Fitting a nanobody to a helix and its flanking loops

The surface covered by the binder is a helix near the start of the target chain, together with the loops on either side of it. Nonpolar side chains lie toward one end of the helix, and polar and charged ones toward the other. The target is a cysteine-rich secretory protein family protein from Salinimicrobium, possibly a single domain of it, and the binder is a 114-residue nanobody. All structures and changes in binding described here are computed predictions, not experimental observations.

Target sequence: MACSEDAIEEDSFLPPVSEYSLLEVELLGLVNNYRKDHGMAELGRLQEISQQAQLHSLHMAGAKEICHHNFGSRLKALKEQVGAKAMGENVAQGYRTSEAFFKAWLNSPHHKKIMEEENTHFGISAIQAEDKTYVTLIFIRK

Starting nanobody: DVQLQESGGGLVQAGGSLRLSCAASGSIDDLLLIGWWRQAPGKEREFVARILNAAKIKLADSVKGRFTISIDSAENTLALQMNRLKPEDTAVYYCFAILNSMYWGQGTQVTVSS

In silico complex, binder last:
């Protein structure tokens, strides 16, 4: 490995996408439990989707607000990388637990619809900046 | 689907030890999270210990220093070594995992007598 093992905790401001945080893992599980409980297909994970989510969560954290800016660029990247045909995206900020983020999306008709759409894969990134966590959850249909 | 099966529960006197095991149907190293939760009679299910990304261990404050959690990749099992058991540790212990969905085992009873 090019990087020193001694710098693991201090080296990158972000872990590799394949190392999900607890909040990320729980949110993915909650969404799939919801989908299964309501007769919808379980979604698989793709690292490429989480990489796009990470770029967007970084953007929102830098801007200190949630948005869907560059949605088209993310879709274009996923079409090229993994053959995505459609994409949905939920964003949120400021909650402390996976349950709180999930309930916020369930209580919003728009975000709930995105979690219920016909999709095949998802990915996530939650970035903590100062006192807030910014989350991007992306769904695709391949 | 991931199937989880607990074993190793039983009756033990306070101060004693037990080792719980959880067998998984798929490769345990592919799970994003695997761990133990417990539920005492009349109480809500509570966190005991978990391993995140096959590496990051967390234990509940109430069991730190007494319980150890580990993965045996060769046996494809999760273990919970419980030492210096107290009557307050009496509960049904559940194996829990996240791959793409959340999965629970059926539970194993641990009873600690004074």
């Amino acid at each position: 490995m090019a990087c020193s093992e001694d710098a693991i905790e201090e080296d990158s401001f972000l872990p590799p996408v394949s190392e999900y945080s607890l909040l990320e893992v729980e949110l993915l599980g909650l969404v799939n439990n919801y989908r299964k409980d309501h007769g919808m297909a379980e979604l698989g994970r793709l690292q490429e989707i989480s990489q796009q989510a990470q770029l967007h969560s970084l953007h929102m954290a830098g801007a200190k607000e949630i948005c869907h800016h560059n949605f088209g660029s993310r879709l274009k990247a996923l079409k090229e990388q993994v053959g995505a045909k459609a994409m949905g995206e939920n964003v949120a900020q400021g909650y402390r637990t996976s349950e709180a983020f999930f309930k916020a999306w369930l209580n919003s008709p728009h975000h709930k619809k995105i979690m219920e759409e016909e999709n095949t894969h998802f990915g996530i990134s939650a970035i903590q900046a100062e006192d807030k966590t910014y989350v991007t959850l992306i769904f695709i249909r391949k | 689907d991931v199937q989880l099966q607990e074993s190793g529960g039983g009756l033990v006197q306070a101060g004693g030890s037990l080792r719980l095991s959880c067998a998984a149907s798929g490769s345990i190293d592919d799970l994003l999270l695997i761990g133990w939760w417990r539920q005492a009679p009349g109480k809500e299910r509570e966190f005991v210990a978990r391993i995140l990304n096959a590496a990051k261990i967390k234990l509940a404050d109430s069991v730190k220093g007494r319980f150890t959690i580990s993965i045996d990749s060769a046996e494809n099992t999760l273990a919970l070594q419980m030492n210096r058991l107290k009557p307050e540790d009496t509960a049904v212990y559940y194996c829990f995992a996240i791959l793409n969905s959340m999965y629970w085992g059926q539970g194993t009873q641990v009873t600690v007598s004074s």

Residues are numbered sequentially along each chain, without an antibody numbering scheme. At the outset, binder L32 in CDR1 and L52 in CDR2 meet the target around V25, while binder N53 hydrogen-bonds to the backbone of target Y20. CDR3, from I98 to Y103, runs across the helix and reaches target E42 and R45 in the following loop. Framework residue D1 forms a salt bridge with target K36. Each mutant is made from the incumbent, the best design so far, and compared with it. Replacements always refer to the binder.

The first mutant, S101→H in CDR3, comes out behind in the prediction. The serine hydrogen-bonds to target E42, whereas the histidine mutant cannot be placed reliably on the target. A ring may be too bulky for this spot, and the starting design remains the incumbent.

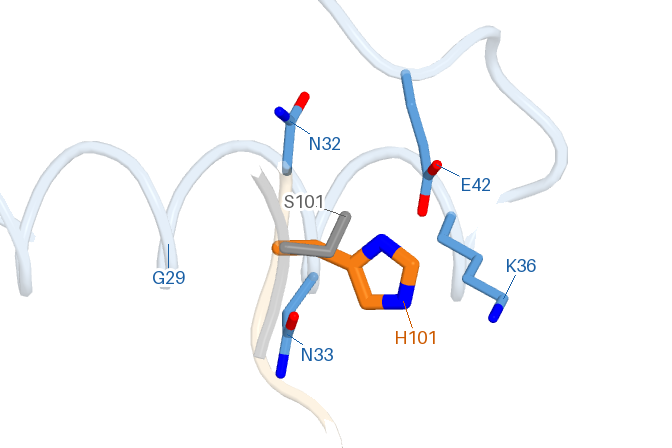
S101→H near target G29, N32, N33, K36 and E42, with the old side chain in gray, the new one in orange and target residues in blue. Dashes in these pictures mark polar contacts in a single prediction; the text counts only contacts that most of the models share.

K58→S, in CDR2, is strongly favored by the calculation. Neither lysine nor serine keeps a lasting contact with the target, but new contacts appear elsewhere: binder L33 settles against target V25, and binder R50 against target L22. The effect seems indirect, perhaps a change in how the neighboring loops sit, and the contacts do not reveal its cause. S58 is carried forward.

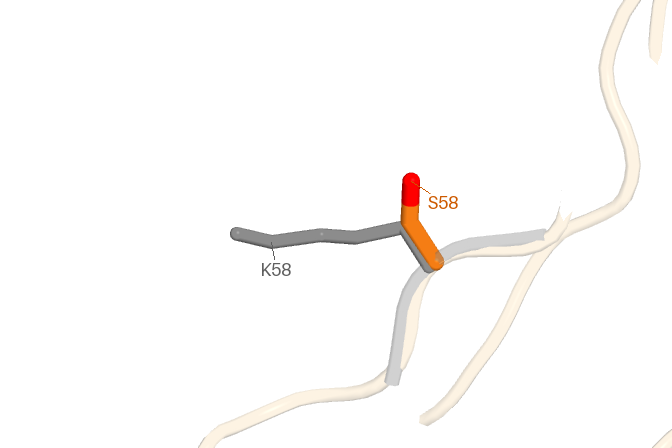
K58→S, with no target residue close enough to be drawn.

Together, the CDR3 replacements I98→W, N100→S and S101→N are far inferior by the score. In the incumbent, I98 rests against target V25 and E26, N100 hydrogen-bonds to target N32 and R45, and S101 bonds to target E42. The mutant has no dependable docked structure. Tryptophan could crowd the helix, but the loss cannot be assigned to any one change, and all three are discarded.

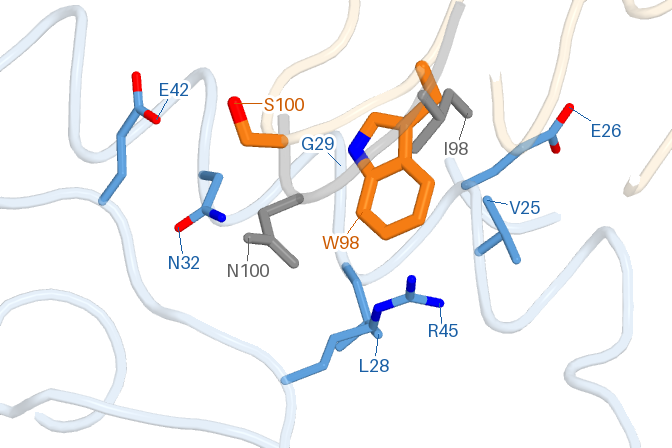
N100→S and I98→W beside target V25, E26, L28, G29, N32, E42 and R45.

The combination of N53→Q, L99→E and N100→K comes out ahead in the prediction. Glutamine, one methylene longer than asparagine, bonds to the backbone of target S18 as well as Y20. E99 keeps the main-chain hydrogen bond to target R45 and adds a salt bridge with it. K100 gives up the hydrogen bond to R45 but retains its backbone bond to target N32 and its contact with target E42. Nearby, binder S101 gains contact with target N32 and N33 and a hydrogen bond to K36, while binder M102 loses its backbone bond to N33. The three replacements enter the incumbent as a group.

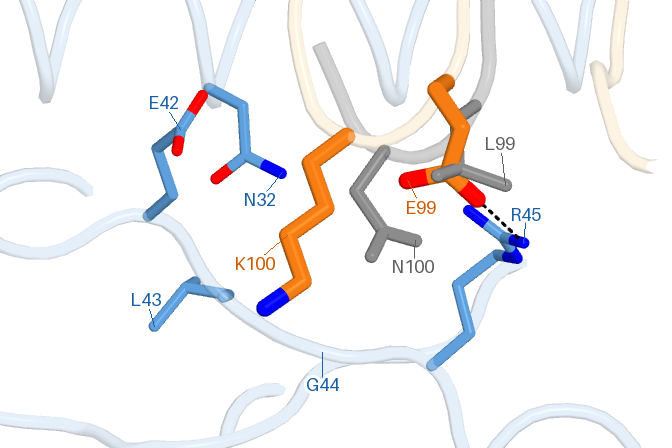
N100→K and L99→E with target N32, E42, L43, G44 and R45.

With Q53→W, the design falls far behind in the prediction. Tryptophan lies against target E19 and Y20 and still bonds to the Y20 backbone, but the bond to S18 is gone. This suggests that an exposed stretch of backbone is better served by a slender amide, able to donate and accept hydrogen bonds, than by a large ring. Q53 stays.

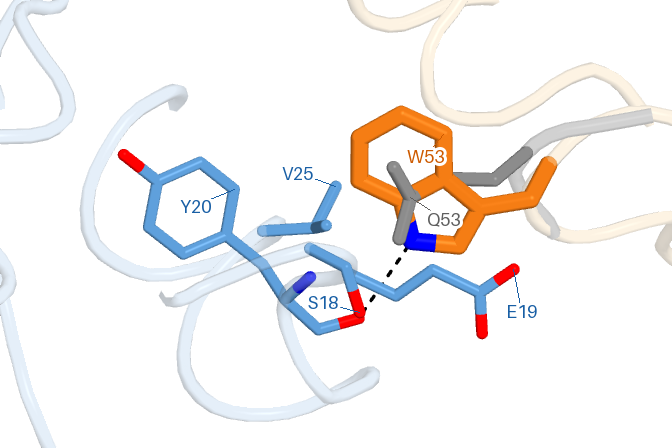
Q53→W next to target S18, E19, Y20 and V25.

The calculation disfavors S101→I. Isoleucine touches target N32, N33, K36 and E42, but lacks the hydroxyl with which serine bonds to the last two. Binder K100 and Y103 also lose their hold on E42, although M102 regains its backbone bond to target N33. As with histidine, a larger side chain probably sits poorly among these polar residues, and serine is retained.

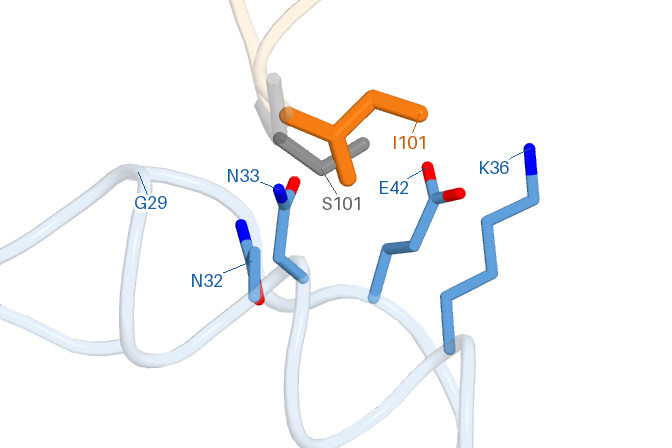
S101→I among target G29, N32, N33, K36 and E42.

A mutant bearing R50→W, L52→I and M102→H is strongly disfavored by the calculation. Before the change, R50 meets target L22, L52 covers target L22 and V25, and M102 lies along the helix at E26, G29, L30 and N33. Afterward the binding geometry is uncertain. Two separate regions of packing are altered at once, so either or both may be responsible. The incumbent stands.

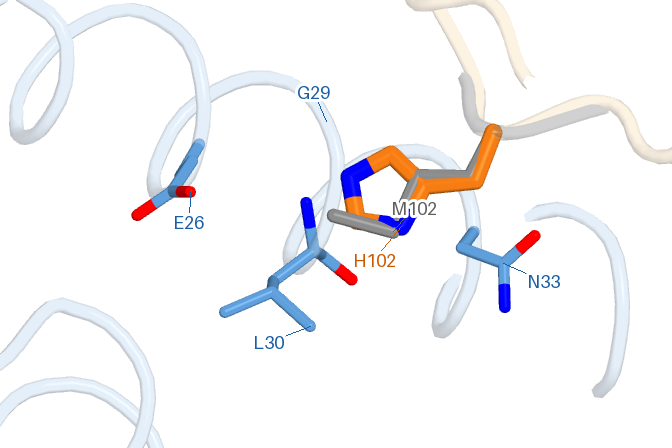
M102→H, with the mutant laid onto the earlier design's pose, beside target E26, G29, L30 and N33.

L33→P, in CDR1, proves far inferior by the score. Leucine contacts target V25, and with proline no trustworthy complex emerges. Proline shortens the side chain's reach and constrains the backbone, either of which could disturb this contact. Leucine is kept.

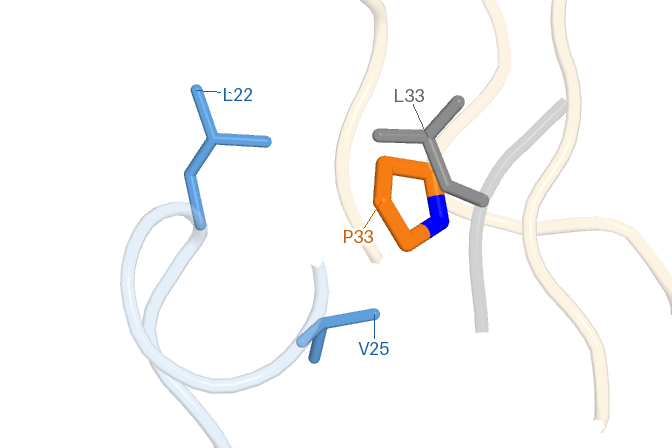
L33→P near target L22 and V25.

Making Q53→F, K100→D and M102→Q together leaves the design far behind in the prediction, and the model cannot settle on a placement for it. Phenylalanine lacks the amide that bonds to target S18 and Y20, aspartate would bring a negative charge near target E42, and glutamine would put a polar group by target L30. Each is a plausible liability, but none is tested separately, and none is adopted.

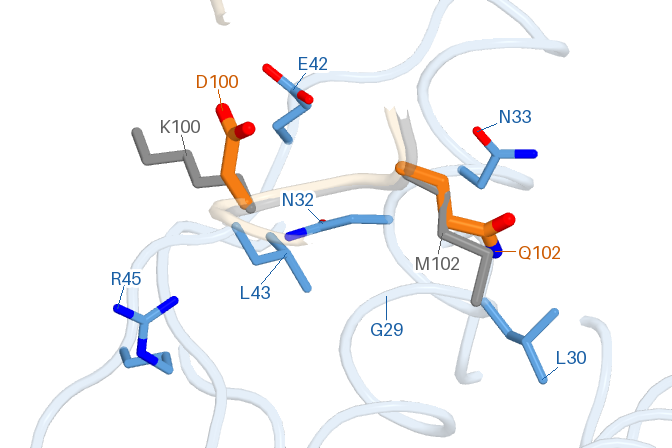
M102→Q and K100→D, with the mutant laid onto the earlier design's pose, near target G29, L30, N32, N33, E42, L43 and R45.

K100→N, a return to the starting residue, is inferior by the score. Asparagine recovers its hydrogen bond to target R45, and binder M102 its backbone bond to target N33. However, binder S101 loses contact with target N32, N33 and K36. Restoring hydrogen bonds in one place can evidently cost contacts in another. Lysine stays, and this single replacement suggests that it contributed to the earlier group's gain.

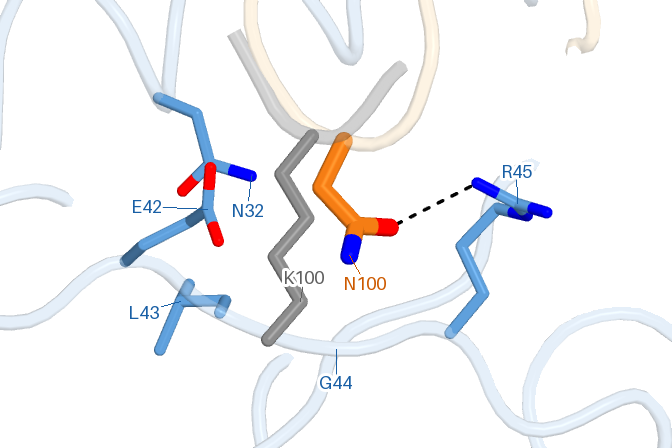
K100→N alongside target N32, E42, L43, G44 and R45.

The calculation strongly disfavors L33→I. The leucine contact with target V25 gives way to a complex too uncertain to interpret. Isoleucine has the same composition as leucine but branches closer to the backbone. Taken with the proline result, this implies that the position depends on leucine's shape, whether for meeting the target or for supporting the nanobody's own loop. L33 remains.

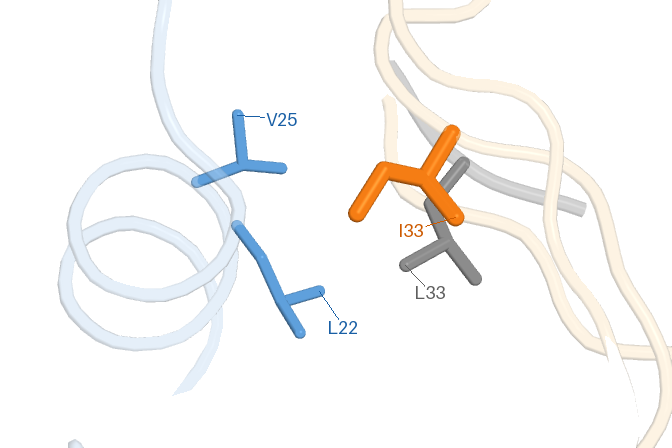
L33→I facing target L22 and V25.

The set K100→Y, S101→A and Y103→D is superior by the score. Tyrosine preserves the backbone bond to target N32 and lies against target E42 and G44. Alanine touches only N32, surrendering serine's hydrogen bonds to target K36 and E42. D103 exchanges tyrosine's bond to E42 for a salt bridge with K36, and binder I98 loses contact with target E26. The new charge pair may offset these losses, although the individual contributions are unresolved. All three replacements are carried forward.

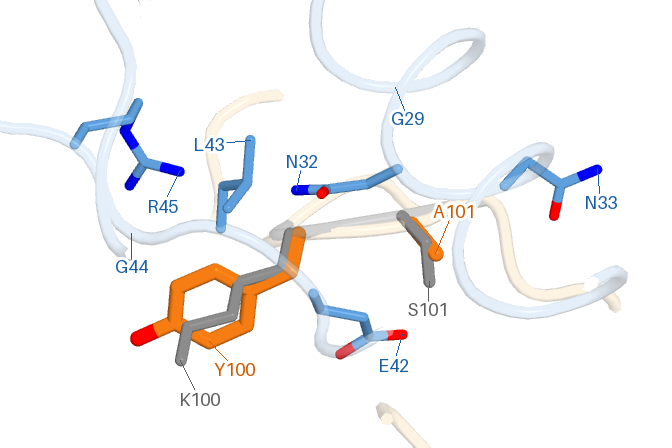
K100→Y and S101→A with target G29, N32, N33, E42, L43, G44 and R45.

Y100→L comes out ahead in the prediction and becomes the incumbent. Leucine keeps the backbone bond to target N32 and the contact with E42, while the contact with G44 disappears. No new interaction accounts for the gain. One possibility is that a nonaromatic hydrocarbon chain, which lysine also partly supplies, fits comfortably along the stem of E42.

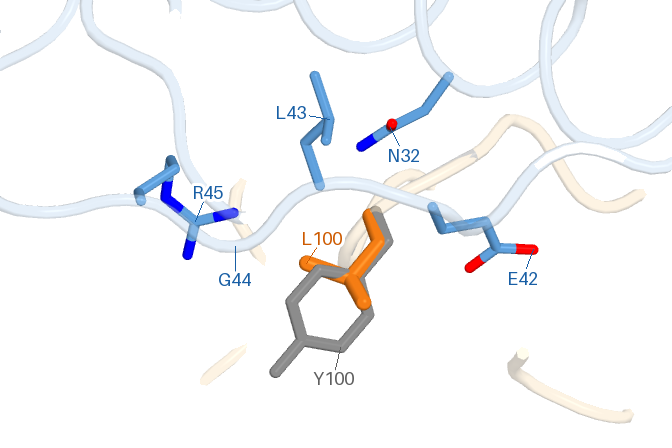
Y100→L beside target N32, E42, L43, G44 and R45.

The mutant with Q53→L, A101→S and M102→F is disfavored by the calculation. Leucine touches target E19 and Y20 but forfeits glutamine's bonds to the S18 and Y20 backbone. Serine restores hydrogen bonds to target K36 and E42. Phenylalanine keeps contact with target G29 and L30, trades E26 for N33, and makes a backbone bond to K36. Elsewhere, binder L32 leaves target Y20 and binder L52 leaves target S21. The losses around Y20 may outweigh the gains in CDR3, and the incumbent is unchanged.

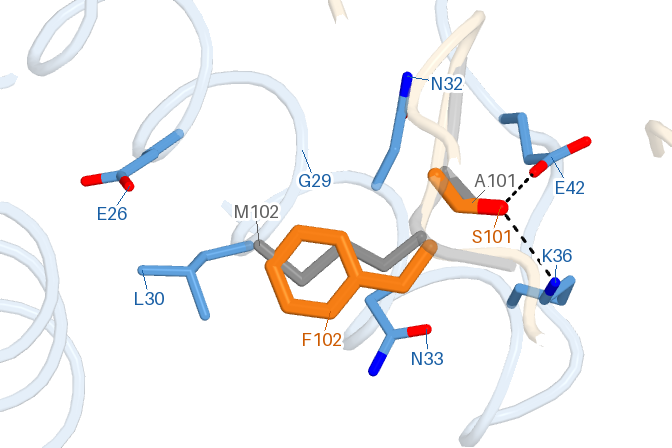
M102→F and A101→S against target E26, G29, L30, N32, N33, K36 and E42.

Q53→N, L100→N and A101→S, which restore three starting residues, come out far behind in the prediction. N53 bonds to the backbone of target Y20 but no longer to S18. N100 adds a hydrogen bond to target R45, S101 adds one to target K36, and binder M102 again bonds to target N33. These extra bonds do not rescue the mutant. The result agrees with the earlier setback for asparagine at position 100, though the other replacements may share the cost. None is kept.

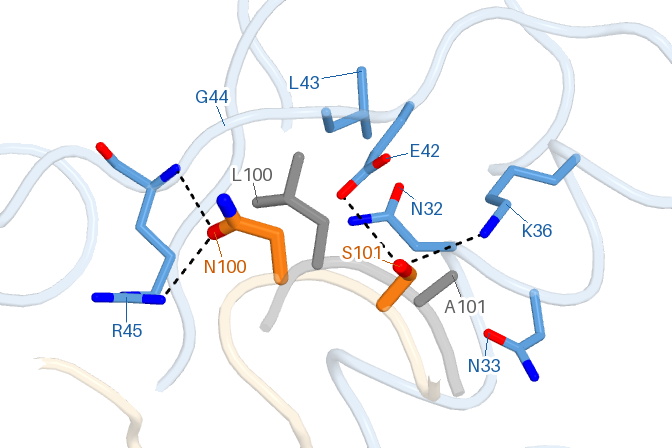
L100→N and A101→S near target N32, N33, K36, E42, L43, G44 and R45.

The best design overall is the incumbent produced by Y100→L. It differs from the start by N53→Q, K58→S, L99→E, N100→L, S101→A and Y103→D. It is far superior to the starting nanobody by the score, and its interface is modelled with confidence.

Final nanobody: DVQLQESGGGLVQAGGSLRLSCAASGSIDDLLLIGWWRQAPGKEREFVARILQAAKISLADSVKGRFTISIDSAENTLALQMNRLKPEDTAVYYCFAIELAMDWGQGTQVTVSS

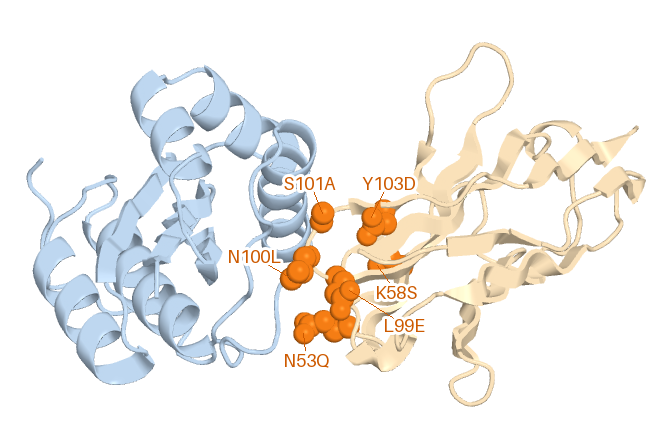
The whole final complex, with the target in pale blue, the binder in pale orange and side chains that differ from the start as orange spheres.

On this target, the predictions favor nonpolar cover for the helix, with polar anchors at its edges. Binder L32, L33, L52 and I98 gather around target V25, binder R50 and L52 meet target L22, and the flexible M102 lies over target E26, G29 and L30. At one edge, glutamine at binder position 53 reaches the backbone of target S18 and Y20. At the other, the main chain at binder positions 99 and 100 bonds to target R45 and N32, and the acidic binder residues D1 and D103 pair with target K36, although D1 also lies near the like charge of target E42. The salt bridge from binder E99 to R45 is absent from the final model, so it appears less dependable than the backbone bond.

Within the binder, the calculations prefer leucine at position 100, a small residue at 101, and serine over lysine at 58, away from the interface. They weigh against proline or isoleucine at 33, tryptophan at 53, asparagine at 100, and histidine or isoleucine at 101. Additional hydrogen bonds from CDR3 are not in themselves a route to stronger predicted binding when they come at the expense of the surrounding fit.